# A minibinder against HpxZ: side chains at the interface

A phenylalanine set among alanines marks the helix that this minibinder faces on the oxalurate catabolism protein HpxZ. A strand runs beside that helix, and charged residues lie around it. The binder has 94 residues and meets the target mainly through its second and fifth helices.

Target sequence: MGRRPAGPVREHPVPEGAPREARAVSAPEIDIPEVRAEVEAAFAAYETALVTNDVAALDGFFLDRPTTLRYGAGENLYGYAEIAAFRAARSPAGLARSLERTVVTTYGRDFAVASTLFRRAGAPGKVGRQMQTWVRMPEGWRVAAAHVSVIDDPG

Starting binder: DEDEADDEDVTEEEPRAYFRTALRLVARLIEEMGLEDTEEAEEEAVARAMEMAEGEEEFRRYVGSGEAAERKRRSFRRMLRKVYRTLVRVLRRQ

A model of the two together, with the target as the first chain:
């Protein structure tokens, strides 16, 4: 490093090429009880909004960013705007379903995955799978990514 | 079983059949027309999206002919309006 300042002004040298210490990364605590309870409550409220087709509530659970994604059984939605348009256009009835094997796992205090199987009376022999990524935002827990698929019931 | 008719008739038949088309057409028109949030812009976008849809074989096949086709076209126009309003409202504040 060249240090050739003229006059009384001094600059702090910054060594070029000096290795920066790798930032320490500690494993997040998994399933902190109060954090998991928060996400379980948010997931339950989401399910209520879904089966009643409460569009305003459903839109409020999704992260309002262009990065938010939802892959549905019949559509691929990139960004909150497309997700909101889908909700606005969807039929208000026939959304009832039963959930099975719901799993919520939290990582640290600000990230979670909520997953479930689901069934609908109108689709016997099919099982749906839903997986959601939740992030804690200042305004509350929000879905940042969601995937829904339907397969033949493997029995 | 009585549950099959109620669920099938209301759940996804029309919105799913049309939504992908409506989203694609409206998103394209917004890119061309911009994010103007007026009744005039909405009516223009819906009219143009209808013309584009009528030019597509898949859409014509789905709507079919006769009285049922007219009901399906009216339903699709309503969907186009909902999609347009929602996309414009959200994208303007982003």
């Amino acid at each position: 490093m060249g240090r050739r300042p003229a006059g009384p002004v001094r600059e702090h040298p910054v060594p070029e090429g000096a290795p920066r210490e790798a930032r320490a990364v500690s494993a997040p605590e998994i399933d902190i009880p109060e954090v998991r309870a928060e996400v379980e409550a948010a997931f339950a409220a989401y399910e209520t909004a879904l089966v009643t087709n409460d569009v305003a509530a459903l839109d409020g659970f999704f992260l309002d960013r262009p990065t938010t994604l939802r892959y549905g059984a019949g559509e691929n939605l990139y960004g909150y705007a497309e997700i909101a348009a889908f909700r606005a256009a969807r039929s208000p009835a026939g959304l009832a379903r039963s959930l099975e094997r719901t799993v919520v796992t939290t990582y640290g205090r600000d990230f979670a995955v909520a997953s479930t199987l689901f069934r609908r009376a109108g689709a016997p022999g099919k099982v749906g799978r839903q997986m959601q990524t939740w992030v804690r935002m200042p305004e509350g827990w929000r879905v940042a990514a969601a995937h829904v698929s339907v397969i033949d019931d493997p029995g | 079983d009585e549950d099959e008719a109620d669920d099938e008739d209301v759940t996804e038949e029309e919105p799913r059949a049309y939504f992908r088309t409506a989203l694609r057409l409206v998103a394209r028109l917004i890119e061309e027309m911009g994010l103007e949030d007026t009744e005039e812009a909405e009516e223009e976008a819906v009219a143009r999206a209808m013309e584009m849809a009528e030019g597509e074989e898949e859409f014509r096949r789905y709507v079919g002919s006769g009285e049922a086709a007219e009901r399906k076209r009216r339903s699709f126009r309503r969907m186009l309006r909902k999609v347009y309003r929602t996309l414009v409202r959200v994208l303007r504040r982003q």

Structures and outcomes alike are computed rather than measured, with each effect reflecting how a predicted interface is rated.

At the start, binder Phe19 on helix 2 rests against target Leu77, Ala85, Phe86 and Ala89. Nearby, binder Arg20 hydrogen-bonds to the backbone of target Gly74, and binder Leu23 touches target Glu82. On helix 5, binder Thr86, Leu87, Val90 and Leu91 cover target Tyr80, Ala81, Ala84 and Ala85, while binder Arg93 and Gln94 engage target Asp64. Each design is made from, and compared with, the best one so far, called the baseline.

## The start of binder helix 2

The first design combines Thr11Ile with Pro15Ala, and computed binding stays about level. Binder Thr11 only grazes target Ser91, and neither Pro15 nor the two replacements hold a lasting contact. The binder shifts, bringing its Lys82 against target Ala89, but to no evident benefit. The starting sequence remains the baseline.

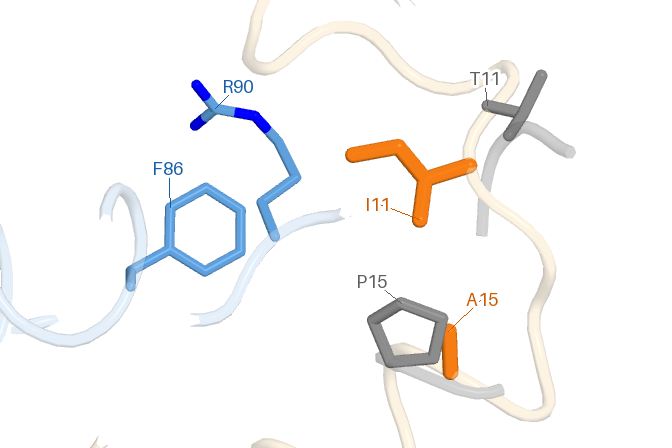
Thr11Ile and Pro15Ala near target Phe86 and Arg90, with the old binder laid onto the new pose, old side chains in gray, new ones in orange and target residues in blue. Dashes in these pictures mark polar contacts in a single prediction; the discussion ignores those that don't recur across predictions.

With Pro15Phe and Phe19Tyr, computed binding goes up. Where proline had no stable partner, binder Phe15 lies against target Phe86, Ala89 and Arg90. Binder Tyr19 keeps target Leu77, Ala85 and Phe86, leaves Ala89 and hydrogen-bonds to the backbone of Glu82. The pose shifts so that binder Glu12 forms a salt bridge with target Arg90, although binder Arg16 also comes near that positive charge, and binder Arg20 and Leu91 lose their contacts. Burying nonpolar surface under the new ring plausibly helps, but the two effects cannot be separated. Both substitutions enter the baseline.

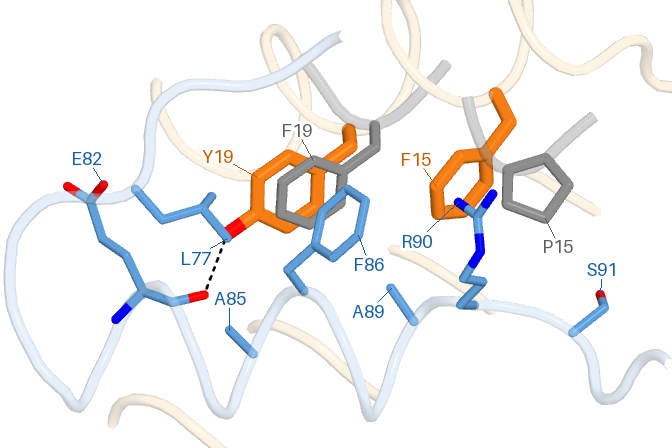
Pro15Phe and Phe19Tyr with target Leu77, Glu82, Ala85, Phe86, Ala89 and Arg90.

## The alanine face of the target helix

Lys82Val and Thr86Tyr send computed binding sharply down. Binder Val82 touches target Ala88 and Ala89, as the lysine did, and binder Tyr86 adds target Ala88 to the threonine's contacts with Ala84 and Ala85. Binder Leu87, however, loses target Ala85. Alanines allow helices to approach closely, so a bulky ring may prop them apart, though the loss of the lysine could also matter. Neither substitution is kept.

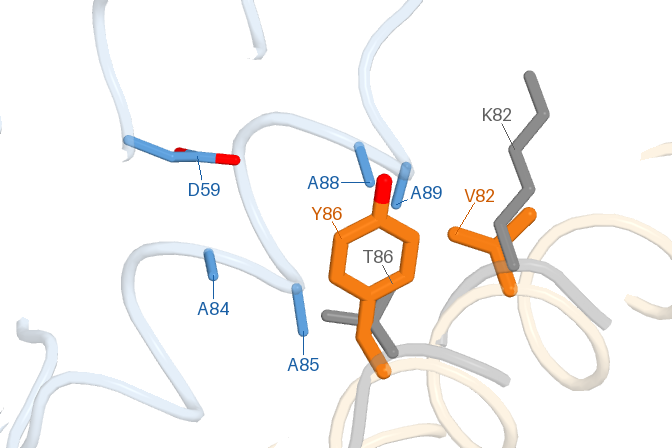
Lys82Val and Thr86Tyr opposite target Ala84, Ala85, Ala88 and Ala89.

## Around target Phe86 and Arg90

Computed binding also falls steeply with Glu12Arg and Leu23Ala. No reliable pose emerges, so only the old contacts offer clues. Reversing the charge of binder Glu12 would turn attraction to target Arg90 into repulsion, and alanine may be too short to reach target Glu82 as binder Leu23 does.

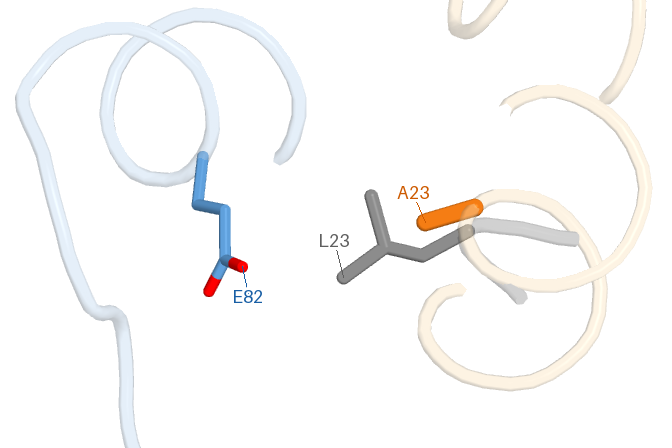
Leu23Ala beside target Glu82, with the variant laid onto the earlier design's pose.

Pairing Phe15Ile with Arg16Lys takes computed binding far down, and the binder's placement is again uncertain. In the baseline, binder Arg16 touches target Gly74 and forms a salt bridge with target Glu75. Lysine preserves the charge with less reach, while branched isoleucine lacks the flat face that phenylalanine offers target Phe86. Either could account for the loss.

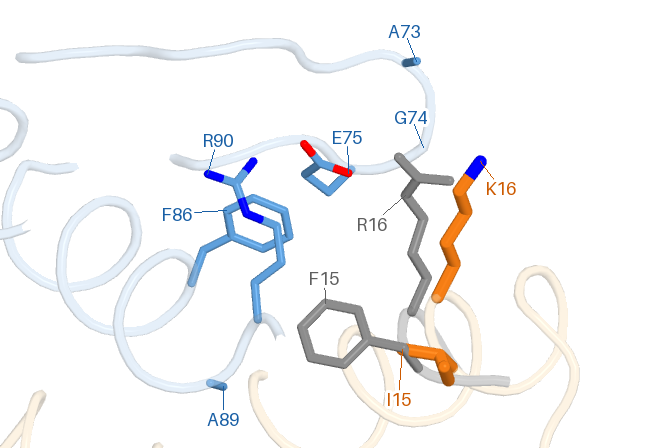
Phe15Ile and Arg16Lys with target Gly74, Glu75, Phe86, Ala89 and Arg90.

The design carrying Asp7His and Phe15Lys shows a large drop in computed binding. It has no dependable pose from which to read new contacts. It replaces both the binder aspartate that hydrogen-bonds to target Ser91 and the ring beside target Arg90, where a lysine would probably meet repulsion.

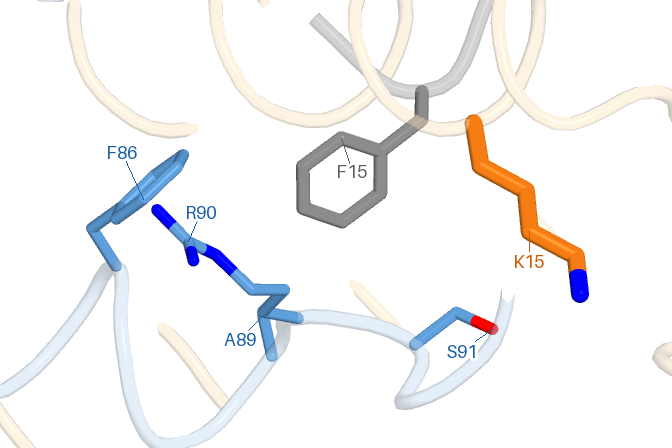
Phe15Lys near target Phe86, Ala89, Arg90 and Ser91.

When Phe15Met accompanies Arg16Ala, computed binding goes down a long way. Binder Met15 finds no stable partner, Ala16 only brushes target Gly74, and the salt bridge from binder Glu12 to target Arg90 disappears. Binder residues 19, 20 and 91 regain contacts seen in the starting design, without making up the difference. Methionine's failure to settle suggests that being hydrophobic is not enough at position 15.

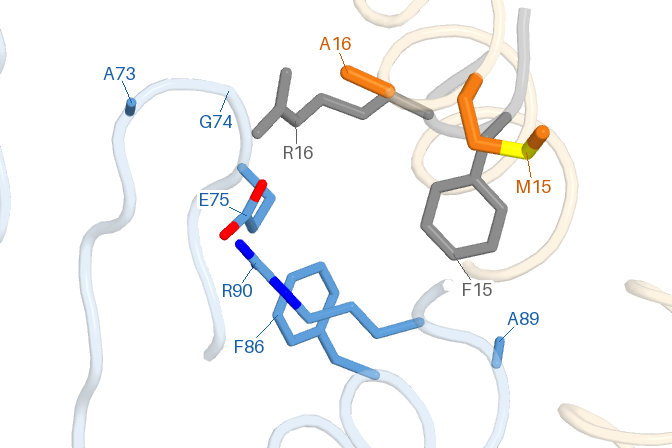
Phe15Met and Arg16Ala with target Gly74, Glu75, Phe86, Ala89 and Arg90.

Phe15Trp with Leu87Thr lowers computed binding. Binder Trp15 retains the contacts with target Phe86, Ala89 and Arg90. Binder Thr87, though, hardly reaches target Ala81 and Ala85, which leucine covered, and binder Tyr19 loses Ala85 too. Thinner packing over the alanines is a reasonable explanation, but a cost from the larger ring cannot be excluded.

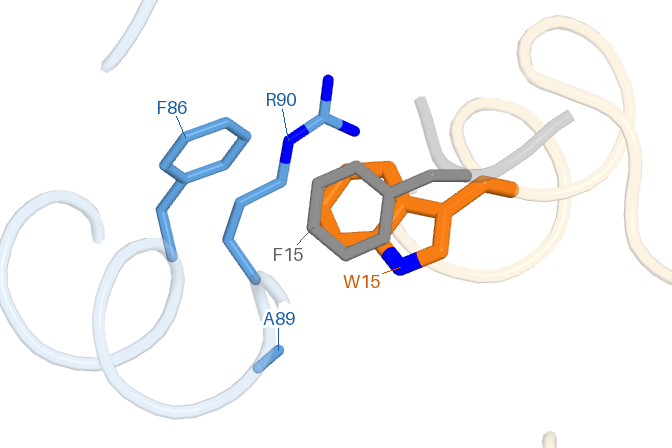
Phe15Trp against target Phe86, Ala89 and Arg90.

Arg20Ser and Val83Phe together bring computed binding down heavily, leaving no trustworthy pose. Binder Arg20 has no lasting target contact in this baseline, and binder Val83 only skims target Ala85 and Ala89, so lost contacts explain little. Phenylalanine may be too large for the space between the helices. The baseline still carries only Pro15Phe and Phe19Tyr.

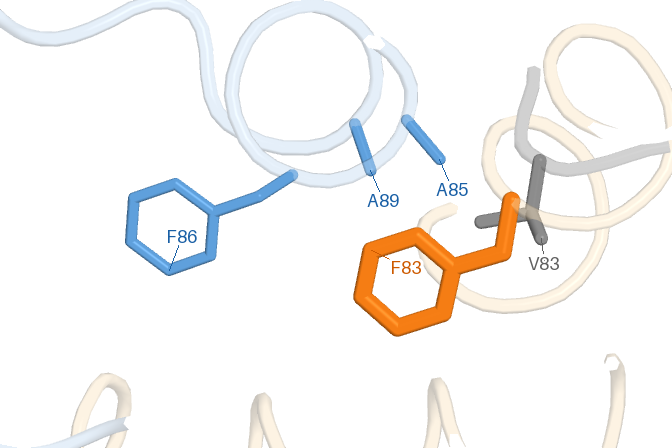
Val83Phe beside target Ala85, Phe86 and Ala89.

## The acidic rim

Computed binding rises with Arg16His and Ala27Lys. Binder His16 stays against target Gly74 and replaces the salt bridge to target Glu75 with a hydrogen bond. Being mostly neutral, it also removes the like-charge encounter with target Arg90. Binder Lys27 reaches target Glu82, which alanine did not, and forms a salt bridge. Meanwhile binder Tyr19 gains contact with target Glu75 and Ala89 and a hydrogen bond to the backbone of Phe86. Better charge matching at either position may contribute, and both substitutions are carried forward.

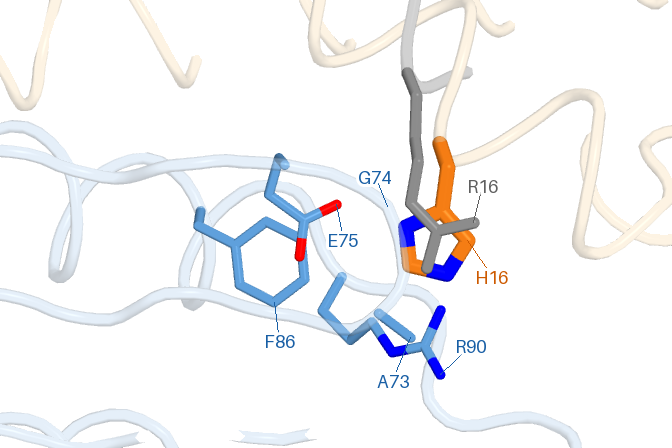
Arg16His among target Gly74, Glu75, Phe86 and Arg90.

Glu31Ala and Gln94Arg leave computed binding essentially unchanged. Binder position 31 has no stable contact in either form. Binder Arg94 gives up the glutamine's hydrogen bond to target Asp64 and only grazes target Pro66, suggesting that this terminal bond is dispensable. The baseline stays as it is.

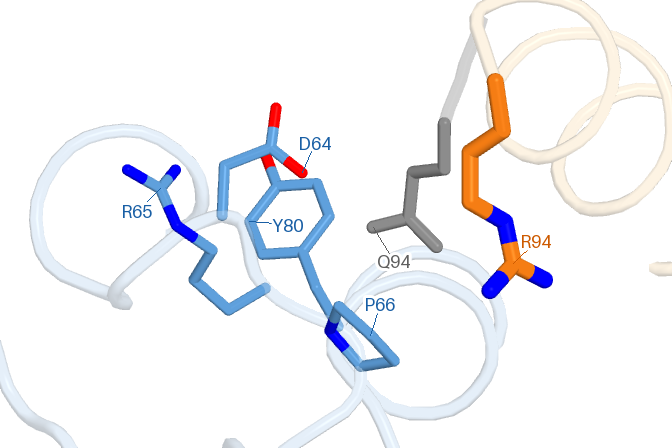
Gln94Arg near target Asp64, Arg65, Pro66 and Tyr80.

## Between the target's strand and helix

A design with Tyr19Phe, Thr21Ile and Leu91Tyr moves computed binding up. Binder Phe19 loses the tyrosine's backbone hydrogen bonds but still contacts target Glu75, Leu77, Ala85, Phe86 and Ala89, and binder His16 now touches Phe86 as well. Binder position 21 remains away from the target, and binder Tyr91 meets target Ala81 as leucine did. The hydroxyl at 19 appears unnecessary, perhaps because its bonds barely repay its removal from water. The gain cannot be assigned to one substitution, and all three join the baseline.

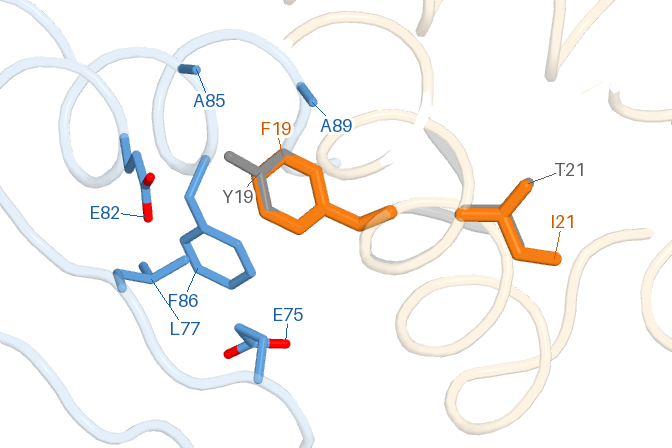
Tyr19Phe and Thr21Ile with target Glu75, Leu77, Glu82, Ala85, Phe86 and Ala89.

With His16Arg and Phe19Ile, computed binding goes down. Binder Arg16 recovers the salt bridge to target Glu75 but again sits close to target Arg90. Binder Ile19 retains only target Phe86 among the ring's partners, and binder Arg20 loses its bond to the target Gly74 backbone, which this baseline has regained. Both repulsion and reduced packing are plausible causes.

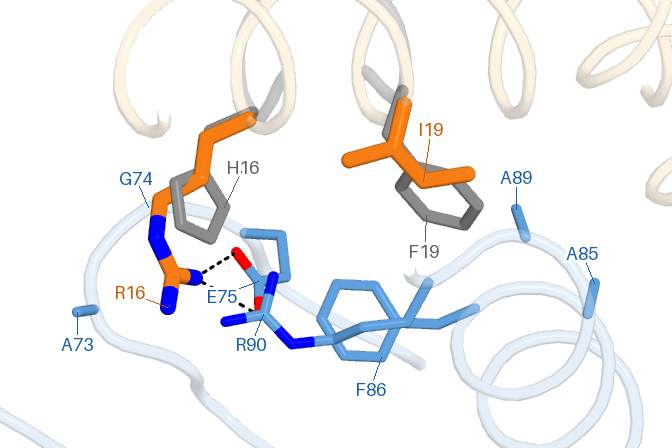
His16Arg and Phe19Ile with target Gly74, Glu75, Ala85, Phe86, Ala89 and Arg90.

Phe15Tyr, Phe19Leu and Gln94Asn also reduce computed binding. Binder Tyr15 keeps target Ala89 and Arg90 and hydrogen-bonds to the latter's backbone, but leaves target Phe86, as does binder His16. Binder Leu19 reaches only target Glu75 and Phe86, binder Asn94 no longer engages target Asp64, and binder Glu12 loses its salt bridge. The added hydrogen bond seems a poor exchange for these losses.

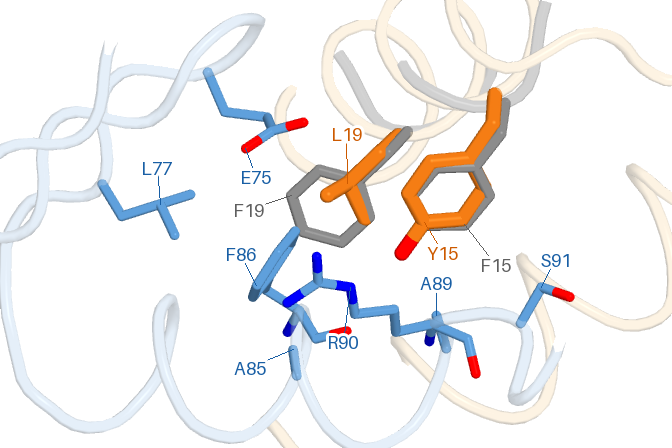
Phe15Tyr and Phe19Leu with target Glu75, Leu77, Ala85, Phe86, Ala89 and Arg90.

## The loops flanking the site

Computed binding declines under Glu12Ser, Phe15Asn and Val83Met. Neither binder Ser12 nor Asn15 holds on to the target, so both the salt bridge and the ring at target Arg90 are gone. Binder Met83 only brushes target Ala85, where valine now packs in the baseline, and Ala89. The binder shifts, its His16 losing target Glu75 and Phe86 and its Phe19 losing Ala85, which suggests that the replaced residues help seat their neighbours.

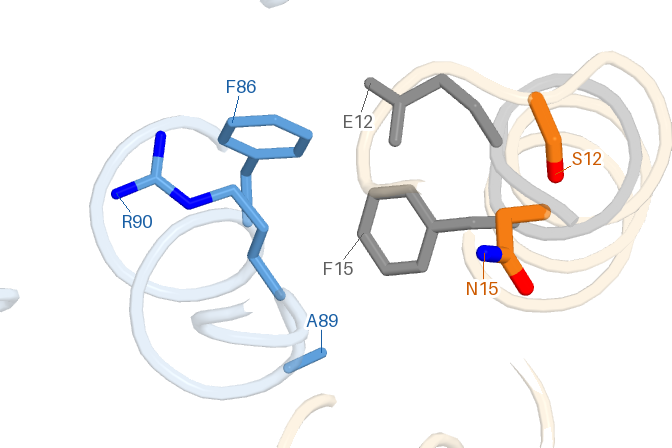
Glu12Ser and Phe15Asn near target Phe86, Ala89 and Arg90.

The combination of Glu12Leu, Arg93Lys and Gln94Ile drives computed binding far down. Binder Lys93 preserves the salt bridge to target Asp64, while Ile94 loses the hydrogen bond there. Binder Leu12 scarcely meets target Arg90, and binder Phe19 loses target Glu75. Since an earlier design tolerates losing the bond from position 94, the missing Glu12 salt bridge is a likelier cause, although it is not tested alone.

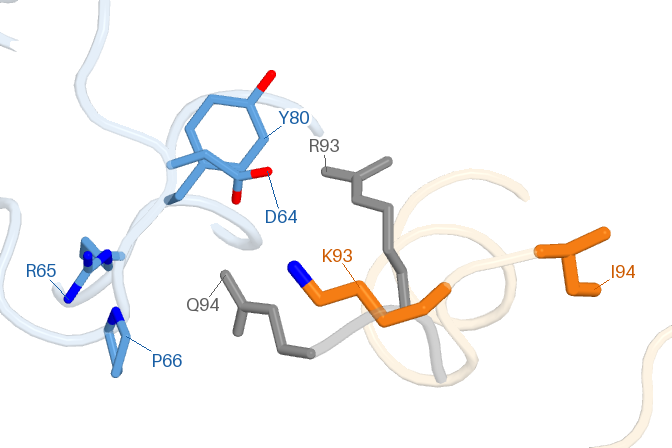
Arg93Lys and Gln94Ile beside target Asp64, Arg65, Pro66 and Tyr80.

## From the central patch to target Glu82

Phe19Leu and Leu23Tyr produce a steep fall in computed binding. Binder Tyr23 extends beyond leucine's contact with target Glu82 to Leu77 and Ala85, and hydrogen-bonds to the target backbone at Glu82 and Phe86. Yet binder Leu19 keeps only target Phe86, binder His16 loses that residue, and binder Arg20 loses target Gly74. A ring arriving from the next helical turn apparently cannot stand in for one at position 19.

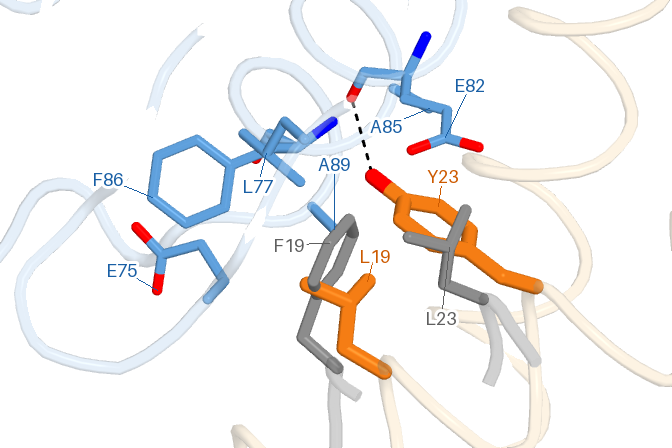
Phe19Leu and Leu23Tyr with target Glu75, Leu77, Glu82, Ala85, Phe86 and Ala89.

For Phe15Trp with Lys27Phe, computed binding goes down. Binder Trp15 again covers target Phe86, Ala89 and Arg90, but binder His16 loses Phe86. Binder Phe27 touches target Glu82 without the lysine's salt bridge. The lost charge pair, crowding by tryptophan, or both may be responsible, and neither substitution is kept.

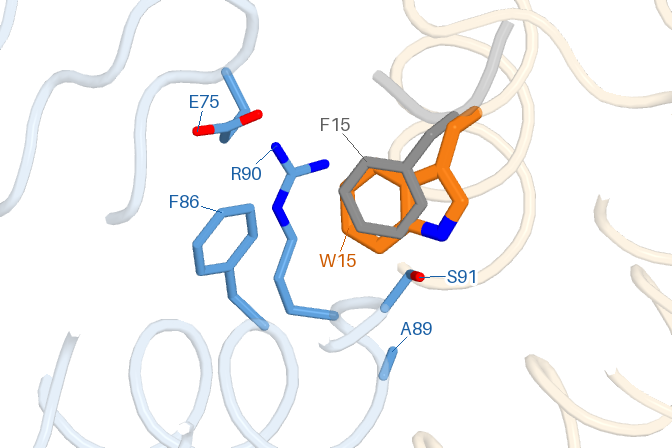
Phe15Trp with target Glu75, Phe86, Ala89, Arg90 and Ser91.

## The interface as a whole

The best design carries Pro15Phe, Arg16His, Thr21Ile, Ala27Lys and Leu91Tyr, with position 19 back at its original phenylalanine. Its computed binding is far above that of the start, and its interface is predicted with confidence.

Final binder: DEDEADDEDVTEEEFHAYFRIALRLVKRLIEEMGLEDTEEAEEEAVARAMEMAEGEEEFRRYVGSGEAAERKRRSFRRMLRKVYRTLVRVYRRQ

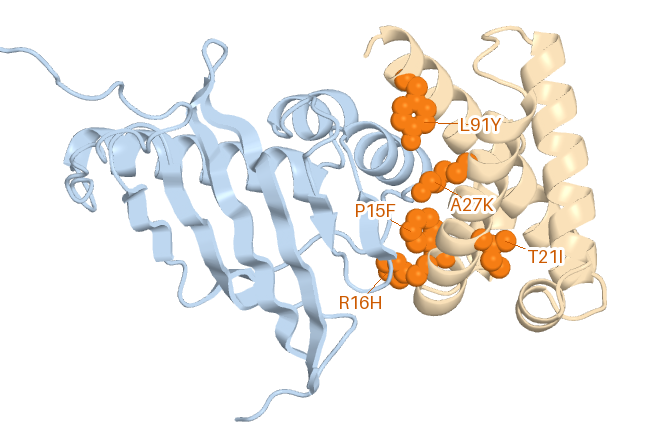
The whole final complex, with the target in pale blue, the binder in pale orange and side chains that differ from the start as orange spheres.

The predictions favor two phenylalanines around target Phe86: binder Phe15 toward Ala89 and Arg90, and binder Phe19 spanning the target's strand and helix. Every design that exchanges either ring for a nonaromatic side chain loses computed binding, though always alongside other substitutions. Tryptophan or tyrosine at 15 shows no advantage, and tyrosine at 19 is workable but unnecessary.

Around these rings, the predictions favor complementary polar groups: binder Glu12 for target Arg90, binder Lys27 for target Glu82, and a positive side chain at binder 93 for target Asp64. At binder 16, histidine can bond to target Glu75 without opposing Arg90. Along the target's alanines, the favored binder retains the modest side chains of Val83, Thr86, Leu87 and Val90, and accommodates tyrosine at 91. The changes to avoid, on this evidence, are large rings at binder 83 or 86, shortened leucines at 23 or 87, loss of the acid at 12, and positive charge close to target Arg90.